# Tuning a minibinder against S-adenosylmethionine decarboxylase

The target was S-adenosylmethionine decarboxylase.

Target sequence: MPYGKELILDIHKCDTTTFNRKSLKKYFVKICKLIDMERAKLCWWDDHGVPEDEKQTFAHTKGTTAVQFILTSNITIHTLDILKNVYINIFSCKEFDEIAAEKFTKEWFKGEVVNSLTINRI

Starting binder sequence: NDLAQARELAFEKQGMARFLKRFPNATPKQQDQMLDAILDTAQALDFEKNPDLKASGRIEGTVLVAERGGKTVRVEAIR

Computed backbone of the complex, before any changes:
Amino acid sequence: MPYGKELILDIHKCDTTTFNRKSLKKYFVKICKLIDMERAKLCWWDDHGVPEDEKQTFAHTKGTTAVQFILTSNITIHTLDILKNVYINIFSCKEFDEIAAEKFTKEWFKGEVVNSLTINRI
Amino acid sequence: NDLAQARELAFEKQGMARFLKRFPNATPKQQDQMLDAILDTAQALDFEKNPDLKASGRIEGTVLVAERGGKTVRVEAIR
């Protein structure tokens, strides 16, 4: 019996108006309700509150990174404003519907799923 | 910082619980609308900048009303 599973999503050509803290917070709340996960602490790493001359400007680093802790593991998101890409990991020891999670996530960010992988965690 | 996050999470959970108690037959759409209103209200209350201020919420008809330090935030929740 595996310990759990992890859904890995790479989504391109996203609607970048969804790449902000308000949108990502709502995403975490709604995805956790969809897959029946209990939310805990939410941690951010982005340019929020950073002086203008210290903000990220490169395509591979300008964006928002967030970790939504859940009782059974975590959900991570990394958005890139210039590339219009989002990279998502959903890891849980509790079983969840990865097909529903992928569909909801694609519809939220309005992009194209270019990589989708589910891995058993042993 | 951890206290602010804990109070924000509690506000959100209590708000949703109060909504479902008052409207036990709320449709998934109405629940989603109320959830959006709760999240918008929590953002307006700004727990990070006001970690010690007590916040409370109630539902008046279709409007979520929350109070913090004498200031009132009102958000239309259900249509």

All structures and mutation effects described here were computed predictions, not measurements.

## 1. Asp2→Gly/Glu12→Val

The first candidate changed two acidic residues on the binder's first helix. Asp2 had formed a salt bridge with target Lys41, and Glu12 had paired with target Lys25 and Arg39. The candidate underperformed the starting design by a wide margin in silico, so that design remained the running best. The mutant could not be placed reliably on the target, probably because neither glycine nor valine offers a negative charge to those basic side chains.

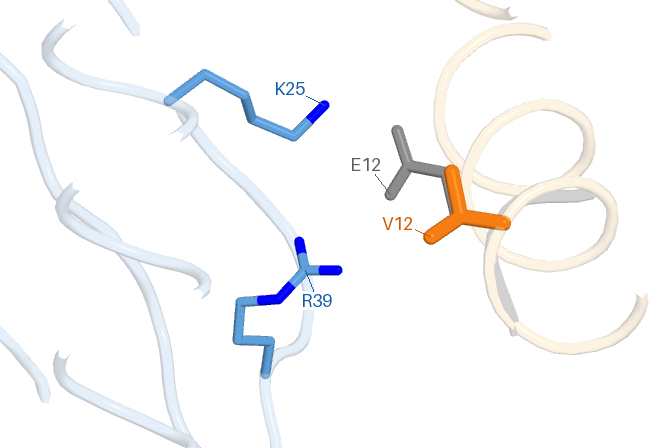
Glu12→Val is overlaid on the earlier design's pose, with the old side chain gray, the new one orange, and target Lys25 and Arg39 blue. Each close-up shows one of several predicted models, with close polar atoms joined by dashes; the text counts only contacts that most of the models share.

## 2. Gln5→Glu/Asp36→Glu

On the binder's first helix, Gln5 had rested against target Leu42 and hydrogen-bonded to its backbone. On the second, Asp36 had lain against target Lys26 and formed salt bridges with it and Lys30. Making both glutamate was predicted to destabilize the complex, and neither mutation was kept. The binding arrangement became uncertain, which left the cause open, but adding negative charge was evidently not enough.

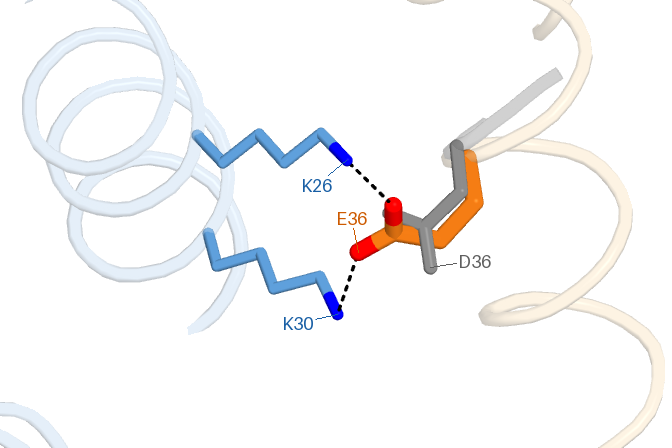
Asp36→Glu is shown with target Lys26 and Lys30.

## 3. Glu8→Ala/Asp36→Trp

Binder Glu8, on the first helix, had paired with target Lys25, while Asp36 had engaged target Lys26 and Lys30. This candidate underperformed badly in silico and was dropped. No dependable binding geometry emerged. Lost charge pairing and the bulk of tryptophan were both plausible causes, and this comparison could not separate them.

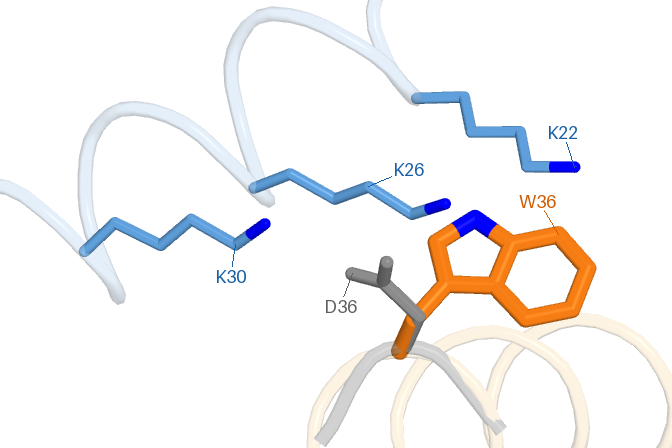
Asp36→Trp is overlaid on the earlier design's pose, near target Lys22, Lys26 and Lys30.

## 4. Gln43→His

Gln43, on the binder's second helix, had only grazed target Lys22. Histidine was predicted to stabilize the complex, and this candidate became the running best. The new side chain sat against Lys22. A lysine offers a stretch of hydrocarbon as well as a charged tip, and fuller contact with that side chain probably accounted for the gain.

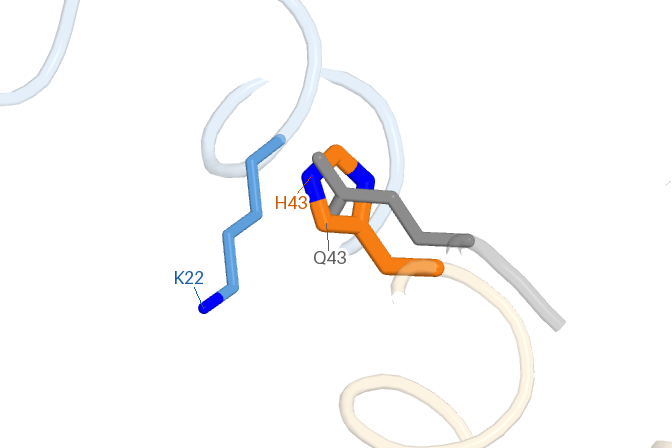
Gln43→His is shown beside target Lys22.

## 5. Val63→Thr

Val63, on the binder's second strand, had made no lasting contact with the target. Threonine performed about equally in silico, so valine stayed. The new residue also lay clear of the interface, and its similar branched shape probably disturbed little.

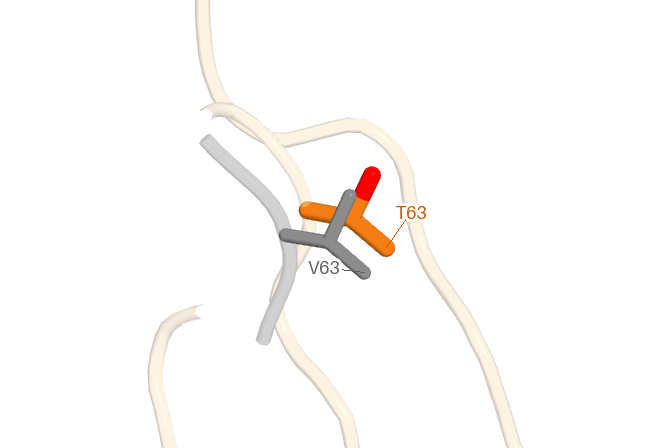
Val63→Thr is shown with no target residue close enough to draw.

## 6. His43→Tyr

Binder His43 had been leaning on target Lys22. Exchanging it for tyrosine left the predicted stability essentially unchanged, and histidine was retained. Tyrosine made the same contact, suggesting that the position did not depend on histidine's particular chemistry.

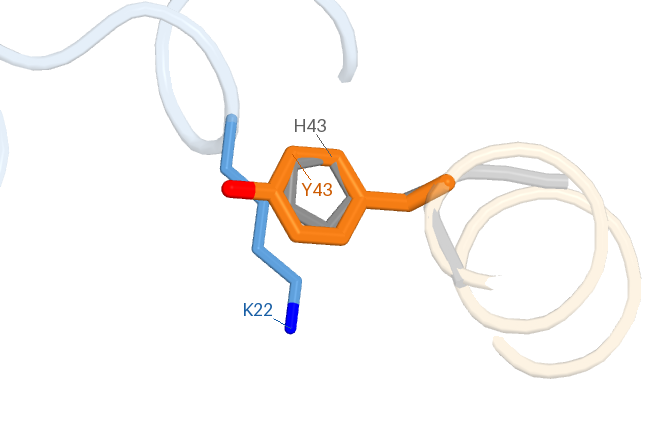
His43→Tyr is shown beside target Lys22.

## 7. Asp2→Gln

Binder Asp2, the salt-bridge partner of target Lys41, was replaced by a neutral amide. The candidate underperformed the running best in silico and was set aside. Glutamine only brushed Lys41. It can form hydrogen bonds but carries no charge, so polarity alone seemed a poor substitute for the ion pair.

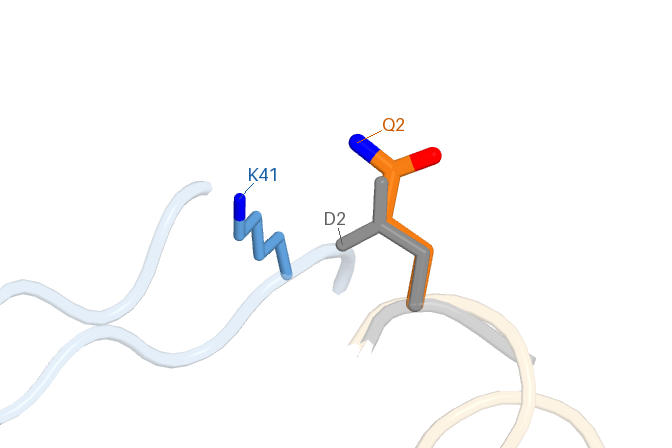
Asp2→Gln is shown with target Lys41.

## 8. Asp36→Trp

Tryptophan was now tried alone in place of binder Asp36, which had bridged target Lys26 and Lys30. The mutation was predicted to destabilize the complex severely and was rejected. The binder no longer had a well-defined position on the target. A large, uncharged ring probably could not replace a compact carboxylate between these lysines, even with binder Glu8 intact.

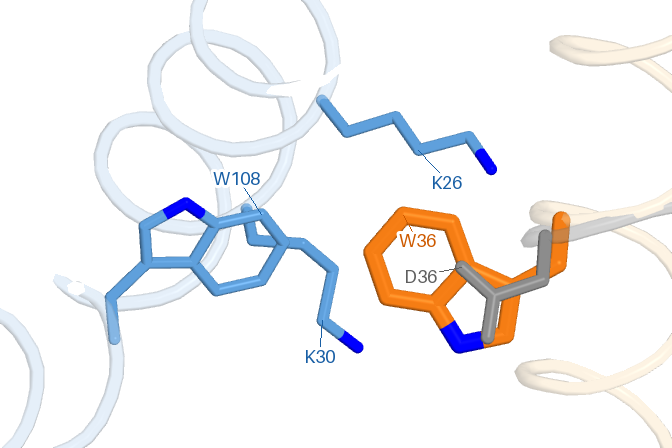
Asp36→Trp is shown with target Lys26, Lys30 and Trp108.

## 9. Glu12→Lys/Gln31→Arg

Binder Glu12 had paired with target Lys25 and Arg39, while Gln31, on the binder's second helix, had made only glancing contact with target Lys33. The candidate greatly underperformed in silico, leaving the running best unchanged. Its placement was too uncertain to assign contacts. Both mutations put positive charge near basic target residues, so repulsion was a likely cause, although neither could be blamed individually.

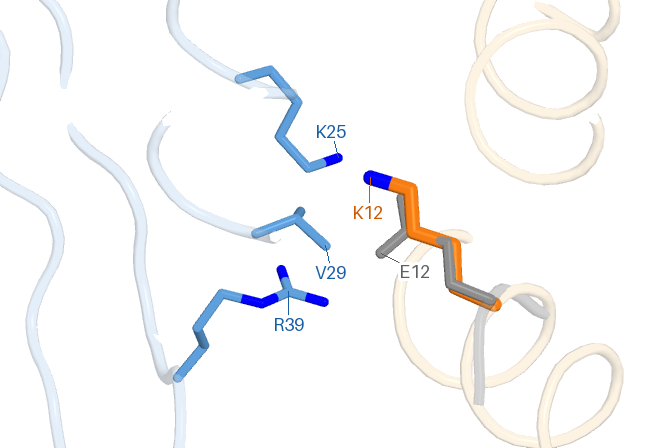
Glu12→Lys is overlaid on the earlier design's pose, near target Lys25, Val29 and Arg39.

## 10. Asp36→Glu

This mutation lengthened binder Asp36 by one methylene group while preserving the charge that paired with target Lys26 and Lys30. It was predicted to destabilize the complex, so aspartate stayed. Glutamate kept those salt bridges and lay against Lys26, but neighboring binder Leu35 lost its contact with target Lys30. The longer side chain may have shifted that lysine, preserving the charge pairing at the expense of nearby packing.

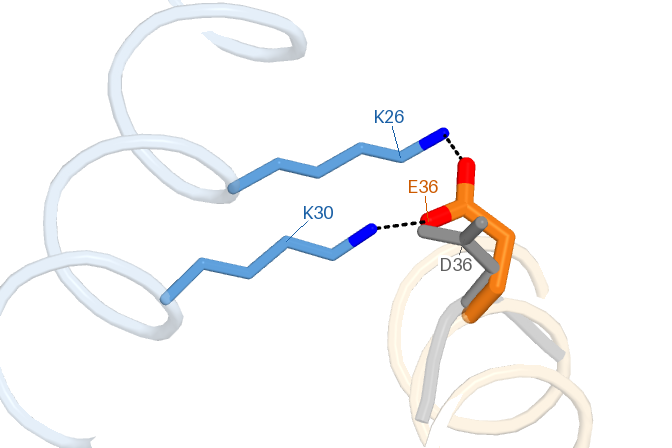
Asp36→Glu is shown alongside target Lys26 and Lys30.

## 11. Glu8→Lys/Glu12→His

Binder Glu8 and Glu12 had shared target Lys25, with Glu12 also reaching target Arg39. Together the replacements were predicted to destabilize the complex sharply, and both were discarded. No trustworthy docking arrangement was found. Lysine reversed one charge and histidine, usually neutral, removed the other, probably making this face of the helix repel the target.

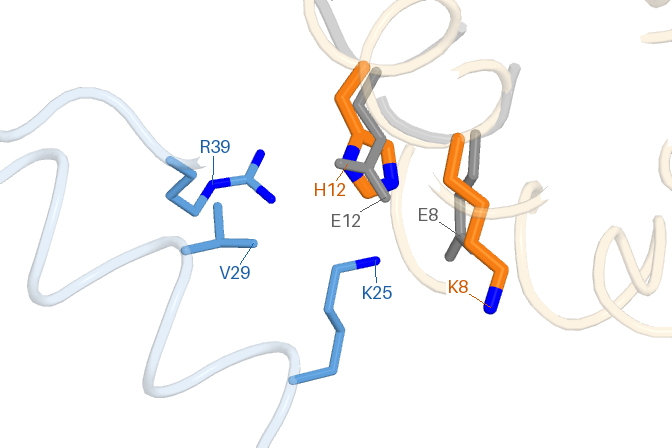
Glu8→Lys/Glu12→His is overlaid on the earlier design's pose, near target Lys25, Val29 and Arg39.

## 12. Glu12→Trp/Asp32→Trp

Binder Glu12 had formed salt bridges with target Lys25 and Arg39, and Asp32, on the binder's second helix, had paired with target Lys30. The double tryptophan candidate underperformed heavily in silico and was not kept. How it would sit on the target was unresolved. The added aromatic surface apparently could not compensate for the missing charges, and it may also have crowded the interface.

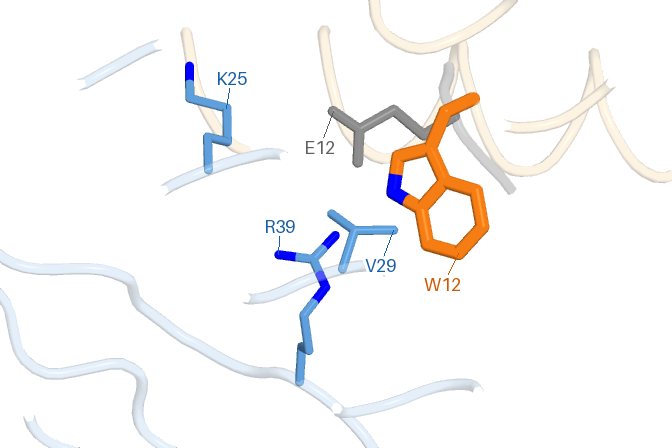
Glu12→Trp is shown with target Lys25, Val29 and Arg39.

## 13. Gln5→Asp

Binder Gln5 had contacted target Leu42 through packing and a hydrogen bond to its backbone. Aspartate roughly matched the running best in silico, and glutamine was retained. The shorter side chain only skimmed target Lys41 and Leu42. Either the original contacts contributed little, or attraction to Lys41 offset their loss.

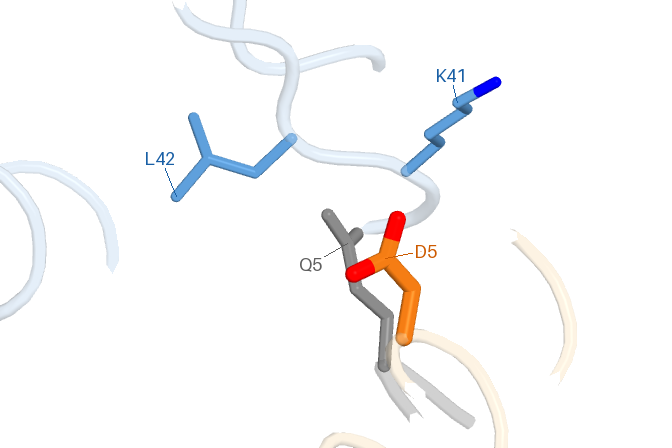
Gln5→Asp is shown with target Lys41 and Leu42.

## 14. Glu8→Ala

Binder Glu8, which had paired with target Lys25, was trimmed to alanine with no accompanying mutation. The change was predicted to destabilize the complex and was not carried forward. Alanine made no persistent target contact. Because alanine generally suits helices, the missing salt bridge was a likelier explanation than a damaged fold.

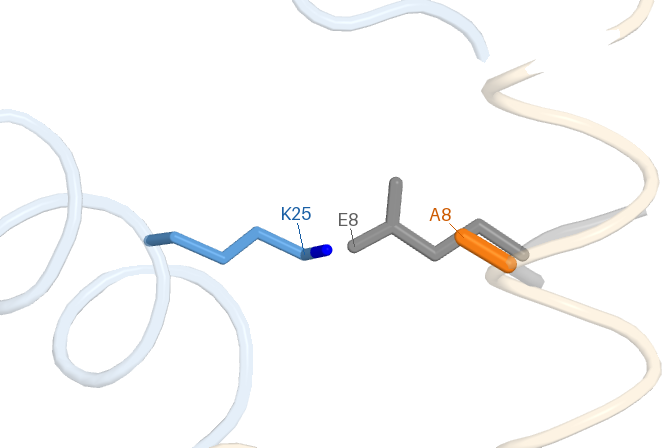
Glu8→Ala is shown with target Lys25.

## 15. Leu9→Met/Ala42→Ser

In the running best, Leu9 on the first helix had only lightly contacted target Arg39, and Ala42 on the second had no consistent target partner. The candidate outperformed that design in silico and replaced it, adding both mutations to His43. Met9 settled against Arg39, Ser42 stayed off the target, and binder Glu12 lost its salt bridge to Arg39. Flexible methionine may have fitted better along the arginine, but its effect was not separated from that of serine.

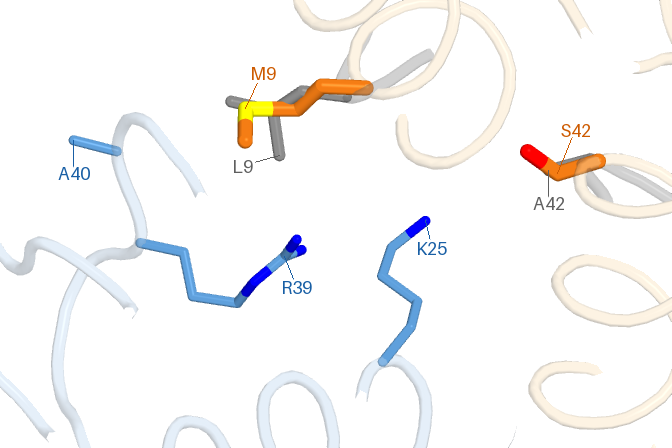
Leu9→Met/Ala42→Ser is shown with target Lys25, Arg39 and Ala40.

## 16. Leu53→Glu

Leu53 lay in a binder loop, without sustained contact with the target. Glutamate there was predicted to stabilize the complex and joined the running best. Glu53 did not engage the target either, but the salt bridge between binder Glu12 and target Arg39 returned. Direct contacts at position 53 did not explain the gain. Long-range attraction to the basic surface or a subtle adjustment of the binder might have contributed.

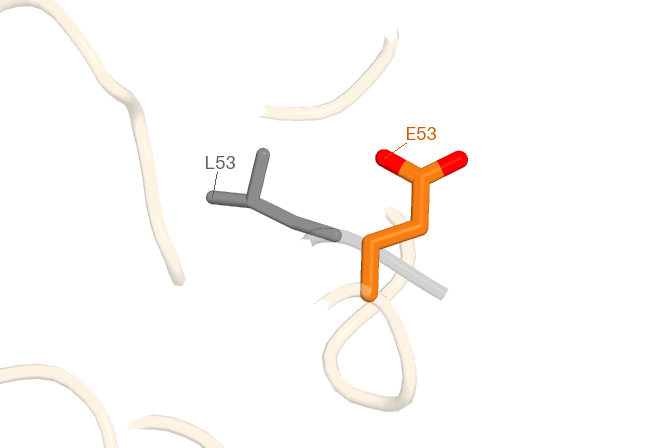
Leu53→Glu is shown with no target residue near enough to draw.

## 17. Asp2→Lys

This mutation reversed the charge of binder Asp2, which had paired with target Lys41. The candidate underperformed the running best by a large margin in silico and was dropped. Lys2 found no stable partner on the target. The penalty was larger than the earlier one for glutamine, consistent with repulsion adding to the loss of attraction.

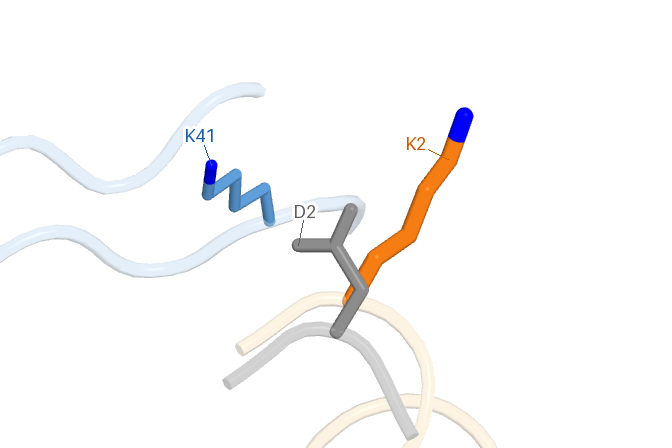
Asp2→Lys is shown with target Lys41.

## 18. His43→Asp

Binder His43, which had rested on target Lys22, was replaced by an acid. Predicted stability stayed about level, so histidine remained. Aspartate also lay against Lys22, without forming a salt bridge, and binder Glu12 lost its pairing with target Arg39. Since histidine, tyrosine and aspartate fared alike, contact with Lys22 seemed to matter more than a ring or a charge.

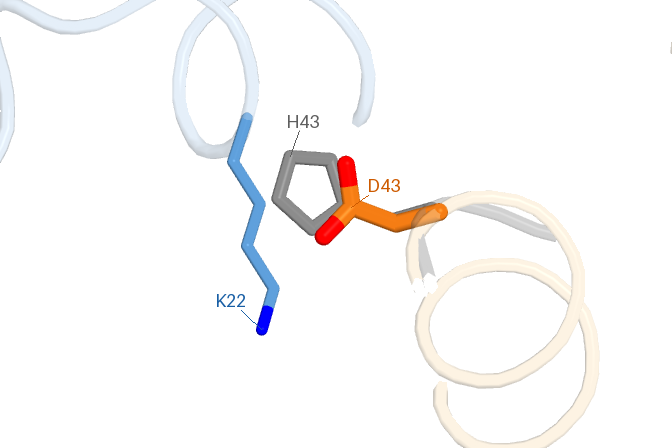
His43→Asp is shown beside target Lys22.

## The final design and what this target wants

The overall best was candidate 16, carrying Leu9→Met/Ala42→Ser/Gln43→His/Leu53→Glu. It far outperformed the starting design in silico, and its interface was predicted with confidence.

Final binder sequence: NDLAQAREMAFEKQGMARFLKRFPNATPKQQDQMLDAILDTSHALDFEKNPDEKASGRIEGTVLVAERGGKTVRVEAIR

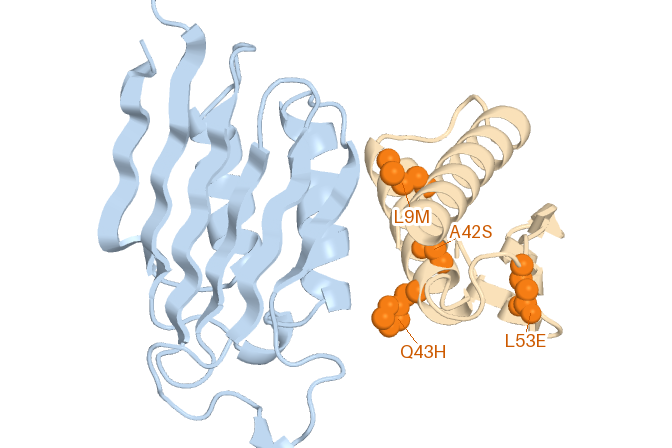
The final complex is shown with the target pale blue, the binder pale orange, and the side chains that differ from the start as orange spheres.

The predictions favored two acidic helices facing a lysine-rich target surface. On the binder's first helix, Asp2 paired with target Lys41, Glu8 with target Lys25, and Glu12 with target Lys25 and Arg39. On the second, Asp32 paired with target Lys30, Asp36 with target Lys26 and Lys30, and Asp40 with target Lys22 and Lys26. Single mutations supported keeping the acids at binder positions 2, 8 and 36, with the shorter aspartate preferred at 36. Glu12 and Asp32 were changed only in double mutants, and Asp40 was never varied, so their individual importance was less certain.

Among these charges, the favored design placed side chains that fitted closely against the target. Binder Leu35 and Leu39, both left untested, covered target Val29 and the nearby lysines. Binder Met9, which arrived together with Ser42, lay along target Arg39. Binder position 43 did well with each residue that rested on target Lys22. Positions 5 and 63 tolerated aspartate and threonine respectively, and glutamate at loop position 53 helped without direct contact.

The predictions argued against neutralizing or reversing the interface acids, replacing them with bulky aromatics, or lengthening Asp36. Extra negative charge did not help everywhere. The favored approach was to preserve the well-placed salt bridges and improve the packing around them.